Engineer: Let's open on the starting design, a 92-residue minibinder against a universal stress protein from Nocardia. How does it sit?
Target sequence: MHGEPDVERGADGPVVVGVDGTANSLPAVRMAFEEASRRKVPLIAVHAWSDSSGFDLEVLGWDAIRERADLQLSEWLADCGDEFPDVTVERRVSGDTPVRALLEYADAAQLLVVGTHGRGGLGRLALGSVSTALLHAAACPVLVVGSRETPR
Starting design: LRRKFRFRRRYRGKVIAVIPLFEGDEPEPPEDTDENGNPMIYIYLPGPPEEVLEDLKDIMESLRRNGFLSDEDYEEFLKRYEEFKEEVKKLQ

Modelled complex:
């Protein structure tokens, strides 16, 4: 992993999607694939892994954690990848916070796609800290997709 | 379904648009900017009508709470929201 994509800036920039591995992010992933296909540009899928205990890093090492996170990301994208075979997908896994990981790509992206923060203990949909920060800070257009399942 | 609801507001040089997407609706293609060149932020809320109504109110309250909507914007939303709820009710 090289850290930054080698994409042309401006109107040909990629669609970037944040993927958190929950069902909440799946509608956003689908719409990101649809947009990348429609726009004929690559999709950069970004996942920020978390090791709040520090245990996995001490036991497994950075390379093993990155590889596990990348495999998980690949698995989460598989169905959409099969549905949109015309879309070139670049996977990025990061140890940074989700906001920092996504903003790394924001200047080059033509569209940034994220899900909402799922439902809290009260069952209410809310903007999470990631979407809130992106609405404030992103330099590109943003698409926020609610967590309900797509229509049958 | 011919139910159309779209709520747009400016926020610091951007435009936030909140759009419910009911079953059978084709999503509107997102535009990169509005007519004045302001970047667009789209919030799409897919799902069954009753759940979308809940999500719409929840998201608008979240936007207000996070400083993206004034109290006046929220009051305008509530008026349009009540009209929209009645339209959705007639379809059931």
């Amino acid at each position: 992993m090289h850290g930054e994509p080698d994409v042309e800036r401006g109107a040909d920039g990629p669609v970037v999607v944040g993927v958190d591995g929950t069902a909440n992010s799946l509608p956003a992933v689908r719409m990101a694939f649809e947009e990348a296909s429609r726009r004929k540009v690559p999709l950069i899928a970004v996942h920020a892994w978390s090791d709040s205990s520090g245990f996995d890093l001490e036991v497994l090492g950075w390379d093993a954690i990155r590889e596990r996170a990348d495999l998980q990301l690949s698995e989460w994208l598989a169905d959409c990848g099969d549905e949109f075979p015309d879309v070139t997908v670049e996977r990025r896994v990061s140890g940074d916070t989700p906001v920092r990981a996504l903003l790394e790509y924001a200047d080059a992206a033509q569209l940034l796609v994220v899900g909402t923060h799922g439902r809290g203990g009260l069952g209410r949909l809310a903007l999470g800290s990631v979407s809130t920060a992106l609405l404030h800070a992103a330099a590109c257009p943003v698409l926020v997709v609610g967590s309900r399942e797509t229509p049958r | 379904l011919r139910r159309k609801f779209r709520f747009r507001r400016r926020y610091r040089g951007k435009v936030i648009a909140v759009i419910p997407l009911f079953e059978g609706d084709e999503p509107e293609p997102p535009e990169d900017t509005d007519e004045n060149g302001n970047p667009m932020i789209y919030i799409y809320l897919p799902g069954p009508p009753e759940e979308v109504l809940e999500d719409l109110k929840d998201i608008m309250e979240s936007l207000r709470r996070n400083g993206f909507l004034s109290d006046e914007d929220y009051e305008e939303f509530l008026k349009r929201y009540e009209e929209f709820k009645e339209e959705v009710k007639k379809l059931q």

Analyst: Its third strand, around residues 40 to 46, pairs backbone to backbone with the target strand at Val142 to Gly146. Its first helix covers the target loop at Arg124 to Leu127, with Asp55 in salt bridges to the target's Arg119 and Arg148. Between them, a binder loop reaches the target helix that carries Glu35 and Arg39. Nothing here comes from the bench: the structures and the effects on binding are all computational predictions.

Engineer: The first mutant combines I43L on the third strand with E54Y on the helix. What is at stake?

Analyst: In the parent, Ile43 lies against the target's Val144, and Glu54 forms a salt bridge with the target's Arg148. Predicted affinity decreases, so the parent stays. Leu43 still meets Val144, but Tyr54 has no lasting contact with the target. The likely reason is charge: tyrosine cannot replace glutamate's ionic pairing with an arginine.

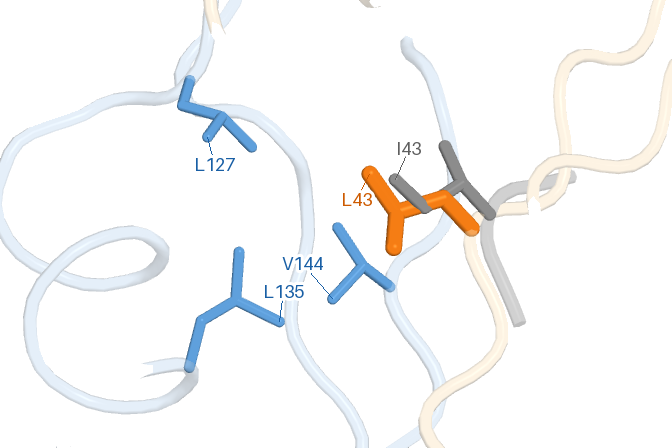
I43L, with the old side chain in gray, the new one in orange and the target's Leu127, Leu135 and Val144 in blue. These views use one predicted model apiece and draw its polar contacts as dashes; some don't hold up in repeat predictions, and the text doesn't count them.

Engineer: Next, Y42W on the strand comes together with S62L on the helix. What do the old residues do?

Analyst: Tyr42 pairs through its backbone with the target's Val142 and Val144. Ser62 touches the target's Ala126, and its side chain hydrogen-bonds to the backbone of Leu127. This mutant is predicted to diminish binding, and the parent is kept. Trp42 holds only the Val142 pairing, while Leu62 rests on Leu127 and Gly128 without the hydrogen bond. Leucine's nonpolar side chain cannot make that bond, which may be part of the loss; the two substitutions are not separated.

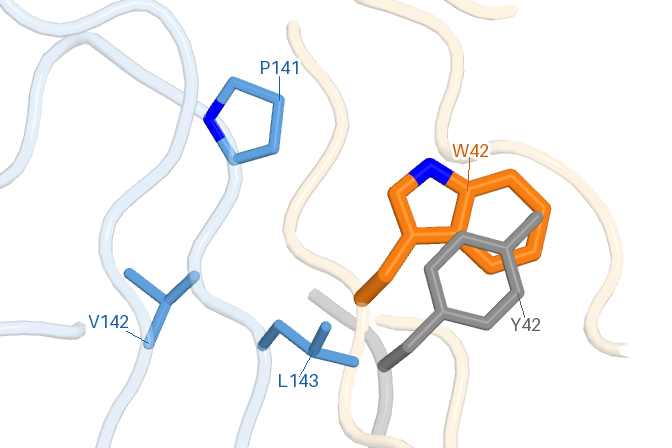
Y42W beside the target's Pro141, Val142 and Leu143.

Engineer: Now Y44Q on the strand, with D55K on the helix?

Analyst: Tyr44 covers the target's Met31 and Leu143 and pairs by backbone with Val144 and Gly146. Asp55 bridges the target's Arg119 and Arg148 and touches Leu125. Here predicted affinity decreases sharply, and the parent is unchanged. Gln44 keeps all of Tyr44's listed contacts. Lys55 keeps Leu125 and gains a side-chain hydrogen bond to the backbone of the target's Ser147, but both salt bridges vanish, as does the one from the binder's Glu51 to Arg148. A positive charge facing two arginines is the probable culprit.

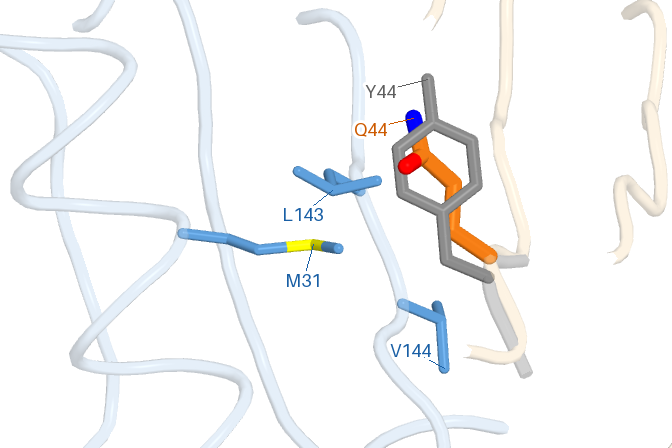
Y44Q with the target's Met31, Leu143 and Val144.

Engineer: What about Y44A, this time paired with L63M on the helix?

Analyst: Tyr44 has the contacts just described, and Leu63 sits against the target's Leu127. The prediction is essentially level with the parent, which therefore stays. Ala44 retains Met31 and both backbone pairings but gives up Leu143, and Met63 only grazes Leu127. Meanwhile the binder's Leu21 now reaches Met31, a nonpolar contact that may offset some of what the smaller alanine gives up.

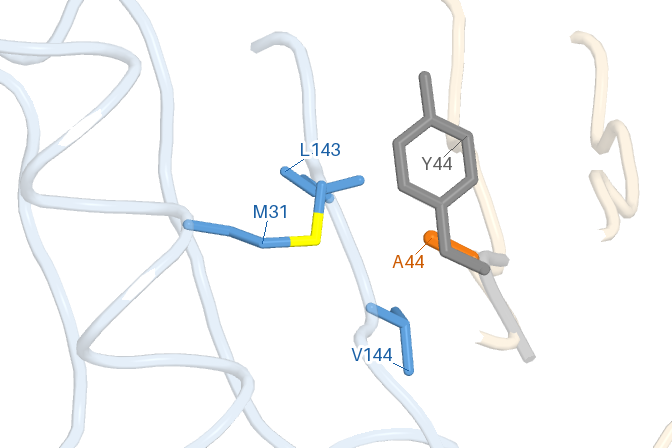
Y44A with the target's Met31, Leu143 and Val144.

Engineer: P39R and P46F change the two ends of the third strand at once. What are those prolines doing?

Analyst: Pro39 has no lasting contact with the target, and Pro46 touches only the target's Gly146. Together, the substitutions are predicted to boost binding, so this mutant becomes the parent. Arg39 now lies along the target's Ala139, Cys140 and Pro141. Phe46 covers Met31 and Val145, and its backbone pairs with Gly146 and Arg148. Glu51's salt bridge to Arg148 is lost. A large aromatic ring offers more nonpolar surface than proline, which plausibly helps, though the pair shares the credit.

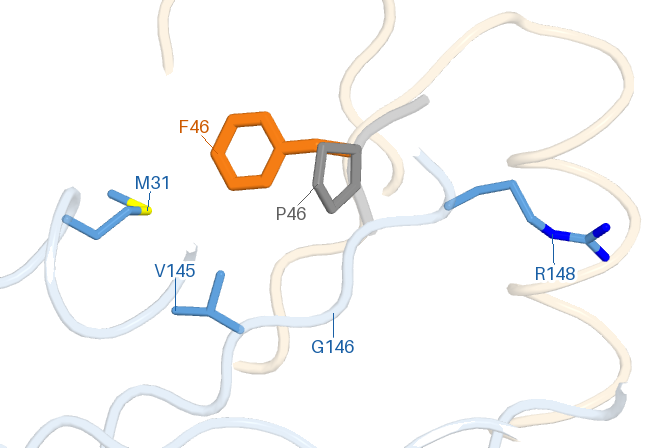
P46F with the target's Met31, Val145, Gly146 and Arg148.

Engineer: On this new parent, consider D32E in the loop and I41E on the strand.

Analyst: Asp32 rests on the target's Pro141, and Ile41 sits against Leu135 and Val142. The mutant is predicted to diminish binding severely, and the parent holds. Glu32 loses its contact, Glu41 merely brushes Leu134, Ala139 and Cys140, and the whole binder shifts. The binder's Tyr11 lets go of the target's His136. Placing a charge where Ile41 met nonpolar side chains probably drives this, although D32E is not tested apart from it.

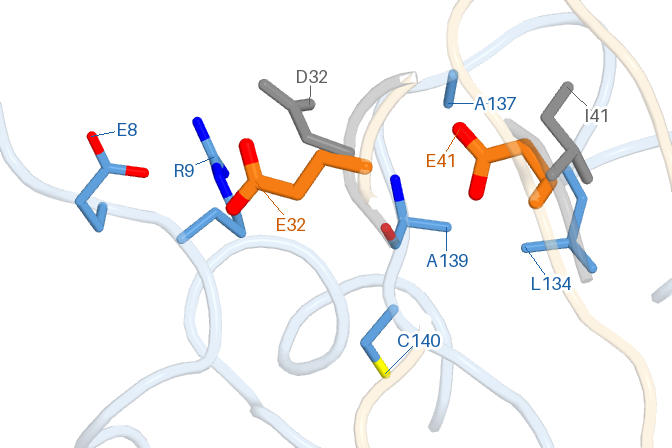
I41E and D32E, with the old binder laid onto the new pose, near the target's Glu8, Arg9, Leu134, Ala137, Ala139 and Cys140.

Engineer: And P30W in the loop, with the milder I41V on the strand?

Analyst: Pro30 touches the target's Glu35, and its backbone hydrogen-bonds to the target's Arg39; Ile41 is as before. Again there is a large drop in predicted affinity, and the parent remains. Val41 keeps both of isoleucine's contacts. Trp30 instead leans on Pro141, losing Glu35 and the hydrogen bond, while the binder's Pro29 leaves the target's Arg38 and the binder's Arg39 leaves Cys140 and Pro141. Tryptophan's bulk may be hard to fit into this loop.

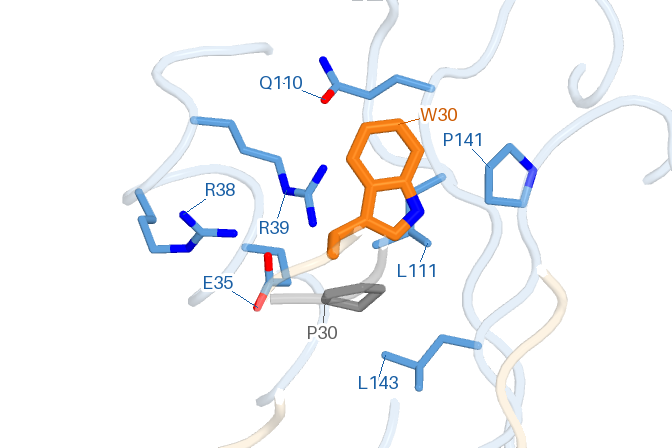
P30W with the target's Glu35, Arg38, Arg39, Gln110, Leu111, Pro141 and Leu143.

Engineer: A single substitution now: I59M, in the middle of the helix.

Analyst: Ile59 lies against the target's Leu125, Ala126 and Leu127. With methionine there, predicted affinity increases, and this mutant is the new parent. Met59 touches Leu125 and Leu127 but no longer Ala126, so a contact list alone does not explain the gain. Methionine's longer, more flexible side chain may simply suit the two leucines better.

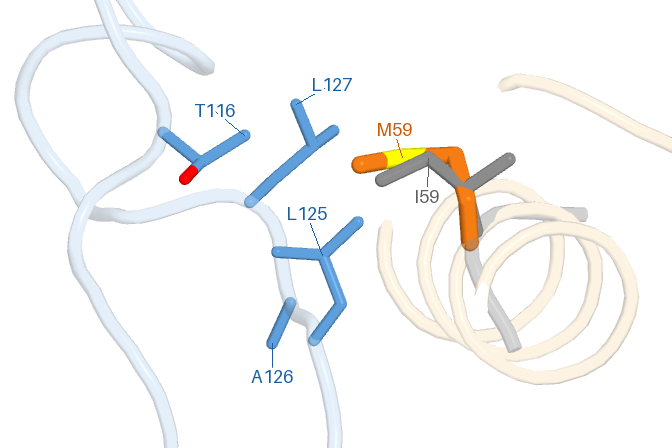
I59M with the target's Thr116, Leu125, Ala126 and Leu127.

Engineer: P29H in the loop and F46Y at the strand's end are next. What do they replace?

Analyst: Pro29 rests on the target's Arg38. Phe46 covers Met31, Val145 and Ser147, with backbone pairing to Gly146 and Arg148. This mutant is predicted to diminish binding by a wide margin, leaving the parent in place. His29 gains hydrogen bonds to Glu35 and Arg38, yet Tyr46 keeps only the Gly146 pairing, and the binder's Arg39 leaves Pro141. The lost nonpolar contacts at position 46 probably outweigh the new polar ones.

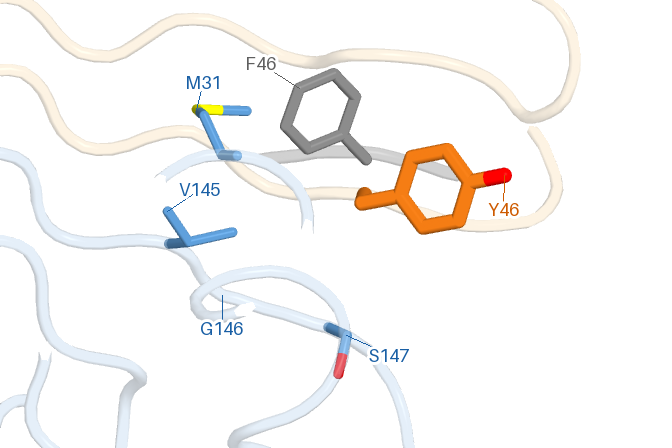
F46Y with the target's Met31, Val145, Gly146 and Ser147.

Engineer: I19T and L21Y both fall on the second strand. Do they touch the target at all?

Analyst: Neither old residue has a lasting contact with it. Even so, the mutant is predicted to boost binding and becomes the parent. Thr19 and Tyr21 make no target contact either. Elsewhere, the binder's Tyr42 gains the target's Leu143 while Ile41 loses Val142. The contacts do not account for the improvement, and the pair cannot be split.

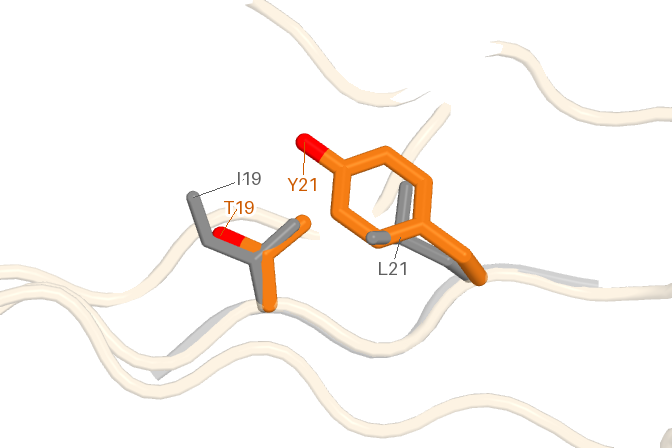
I19T and L21Y, with no target residue close enough to be drawn.

Engineer: Then R39W and F46Q, back at the ends of the third strand?

Analyst: Arg39's side chain hydrogen-bonds to the backbone of the target's Ala139 and lies along Ala139, Cys140 and Pro141. Phe46 has the contacts it had before. Predicted affinity decreases, and the parent stands. Trp39 keeps the three neighbours without the hydrogen bond; Gln46 keeps its backbone pairings and Ser147 but drops Met31 and Val145. A polar glutamine is likely a poor substitute for phenylalanine beside those nonpolar residues.

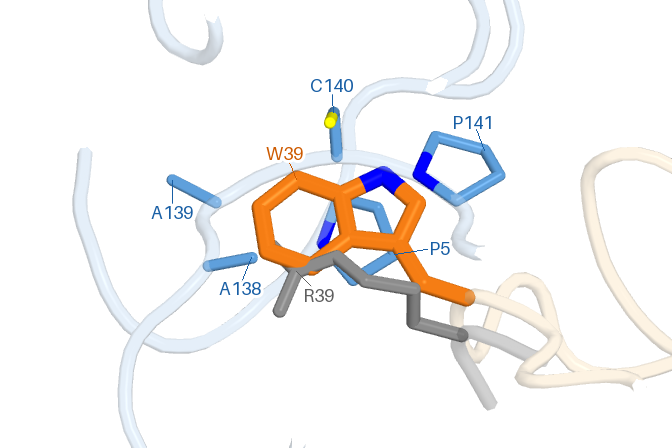
R39W with the target's Pro5, Ala138, Ala139, Cys140 and Pro141.

Engineer: What if F46P restores the original proline, alongside D55E on the helix?

Analyst: Phe46 brings its nonpolar cover and backbone pairing, and Asp55 its two salt bridges plus contact with Leu125. The mutant falls far below the parent in predicted binding, so the parent is retained. Pro46 only skims Gly146 and Arg148. Glu55 preserves both bridges and Leu125, while the salt bridge to Arg148 passes from Glu54 to Glu51. Losing the phenylalanine's surface and pairing is the likelier cause, but D55E is not cleared.

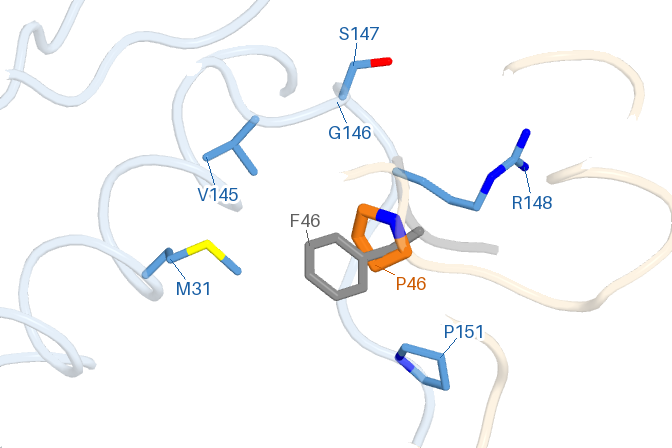
F46P with the target's Met31, Val145, Gly146, Ser147, Arg148 and Pro151.

Engineer: Can F46Y be judged alone?

Analyst: Yes, as the only substitution here, again replacing the phenylalanine over Met31, Val145 and Ser147. It is predicted to diminish binding, and the parent does not change. Tyr46 reproduces every contact of Phe46, backbone pairing included; the one listed loss is the binder's Pro27 leaving Met31. Contacts explain little, then, though tyrosine's added hydroxyl may be unwelcome in a largely nonpolar spot.

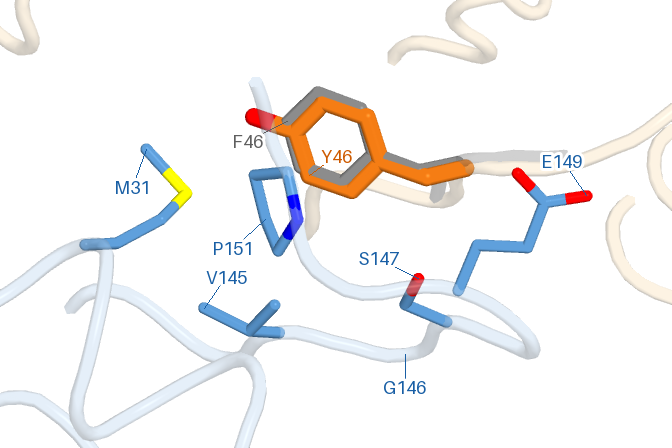
F46Y with the target's Met31, Val145, Gly146, Ser147, Glu149 and Pro151.

Engineer: R65K, toward the end of the helix, swaps one positive residue for another.

Analyst: Arg65 has no lasting contact with the target. Predicted affinity is about the same, and the parent stays. Lys65 comes near the target's Arg124, a like charge, and the binder's Leu63 loses Leu127. Since the substitution preserves the charge, a small effect is unsurprising.

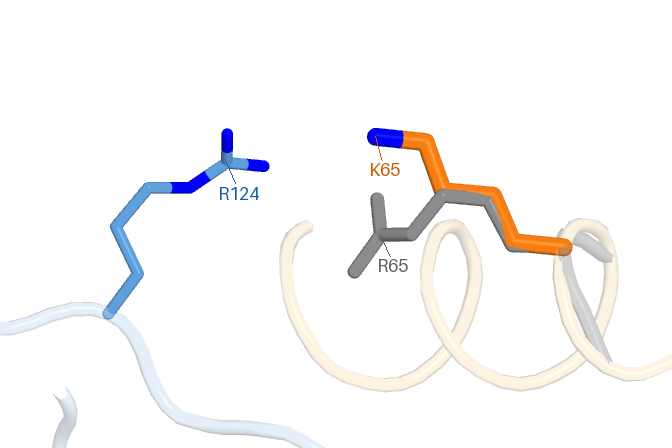
R65K with the target's Arg124.

Engineer: Next, F46E joins E51A at the start of the helix.

Analyst: Phe46 is in its usual place, and Glu51 touches the target's Arg148. Binding is predicted to weaken, and the parent is kept. Glu46 holds the backbone pairings but loses Met31, Val145 and Ser147. Ala51 touches Arg148 and Pro151 and adds a backbone hydrogen bond to Arg148. Charged glutamate probably cannot replace phenylalanine's nonpolar contacts, even with an arginine nearby.

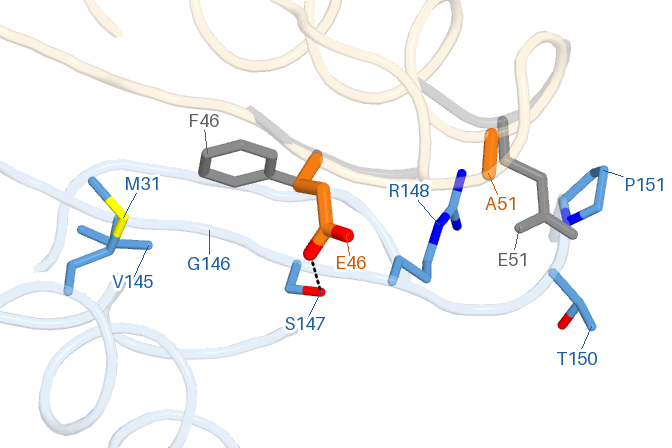
F46E and E51A with the target's Met31, Val145, Gly146, Ser147, Arg148, Thr150 and Pro151.

Engineer: And E23W, in a loop away from the main contacts?

Analyst: Glu23 has no lasting contact with the target. The prediction barely separates this mutant from the parent, which stays. Trp23 does reach Arg148, Glu149 and Thr150, near the target's end. The large ring adds contact, but apparently not where it matters much.

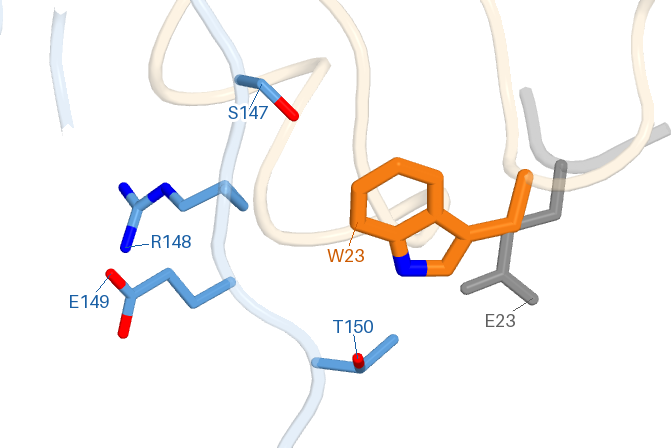
E23W with the target's Ser147, Arg148, Glu149 and Thr150.

Engineer: Which design is best overall, then?

Analyst: The parent carrying P39R, P46F, I59M, I19T and L21Y. Its predicted affinity is far better than the starting design's, and its modelled interface is confident; whether it really binds is unknown.
Final design: LRRKFRFRRRYRGKVIAVTPYFEGDEPEPPEDTDENGNRMIYIYLFGPPEEVLEDLKDMMESLRRNGFLSDEDYEEFLKRYEEFKEEVKKLQ

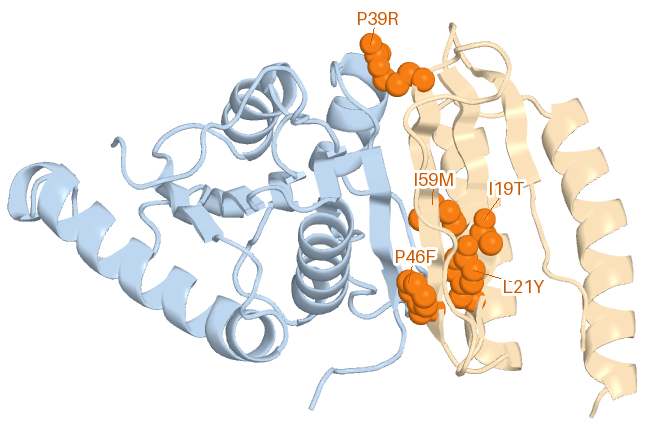
The whole final complex, with the target in pale blue, the binder in pale orange and the side chains that differ from the start as orange spheres.

Engineer: So what does this target want from a binder?

Analyst: The predictions favor a strand paired with the target's Val142 to Arg148, ending in phenylalanine at position 46. That is the clearest lesson: tyrosine alone is predicted to weaken binding there, and glutamine, glutamate and proline all do worse in company with other substitutions. At 39, arginine beside Ala139 to Pro141 looks favorable, though it arrives with Phe46. At 41, keep isoleucine: the glutamate and valine mutants both fall far, each with a partner that may share the blame. Position 44 seems more tolerant, since alanine, alongside L63M, changes little.

On the helix, the predictions favor acidic residues at 54 and 55 facing the target's Arg119 and Arg148. Aspartate is the safest choice at 55, as the lysine and glutamate mutants both drop sharply, again in combinations. Methionine at 59, tested alone, suits Leu125 and Leu127, and serine at 62 can hydrogen-bond to the backbone of Leu127.

In the loop, compact prolines at 29 and 30 look worth keeping near Glu35, Arg38 and Arg39. Avoid charge against the nonpolar strand, positive charge facing the arginines, and the assumption that more contact means tighter binding: E23W adds contacts for no clear predicted gain, while I19T with L21Y gains without touching the target.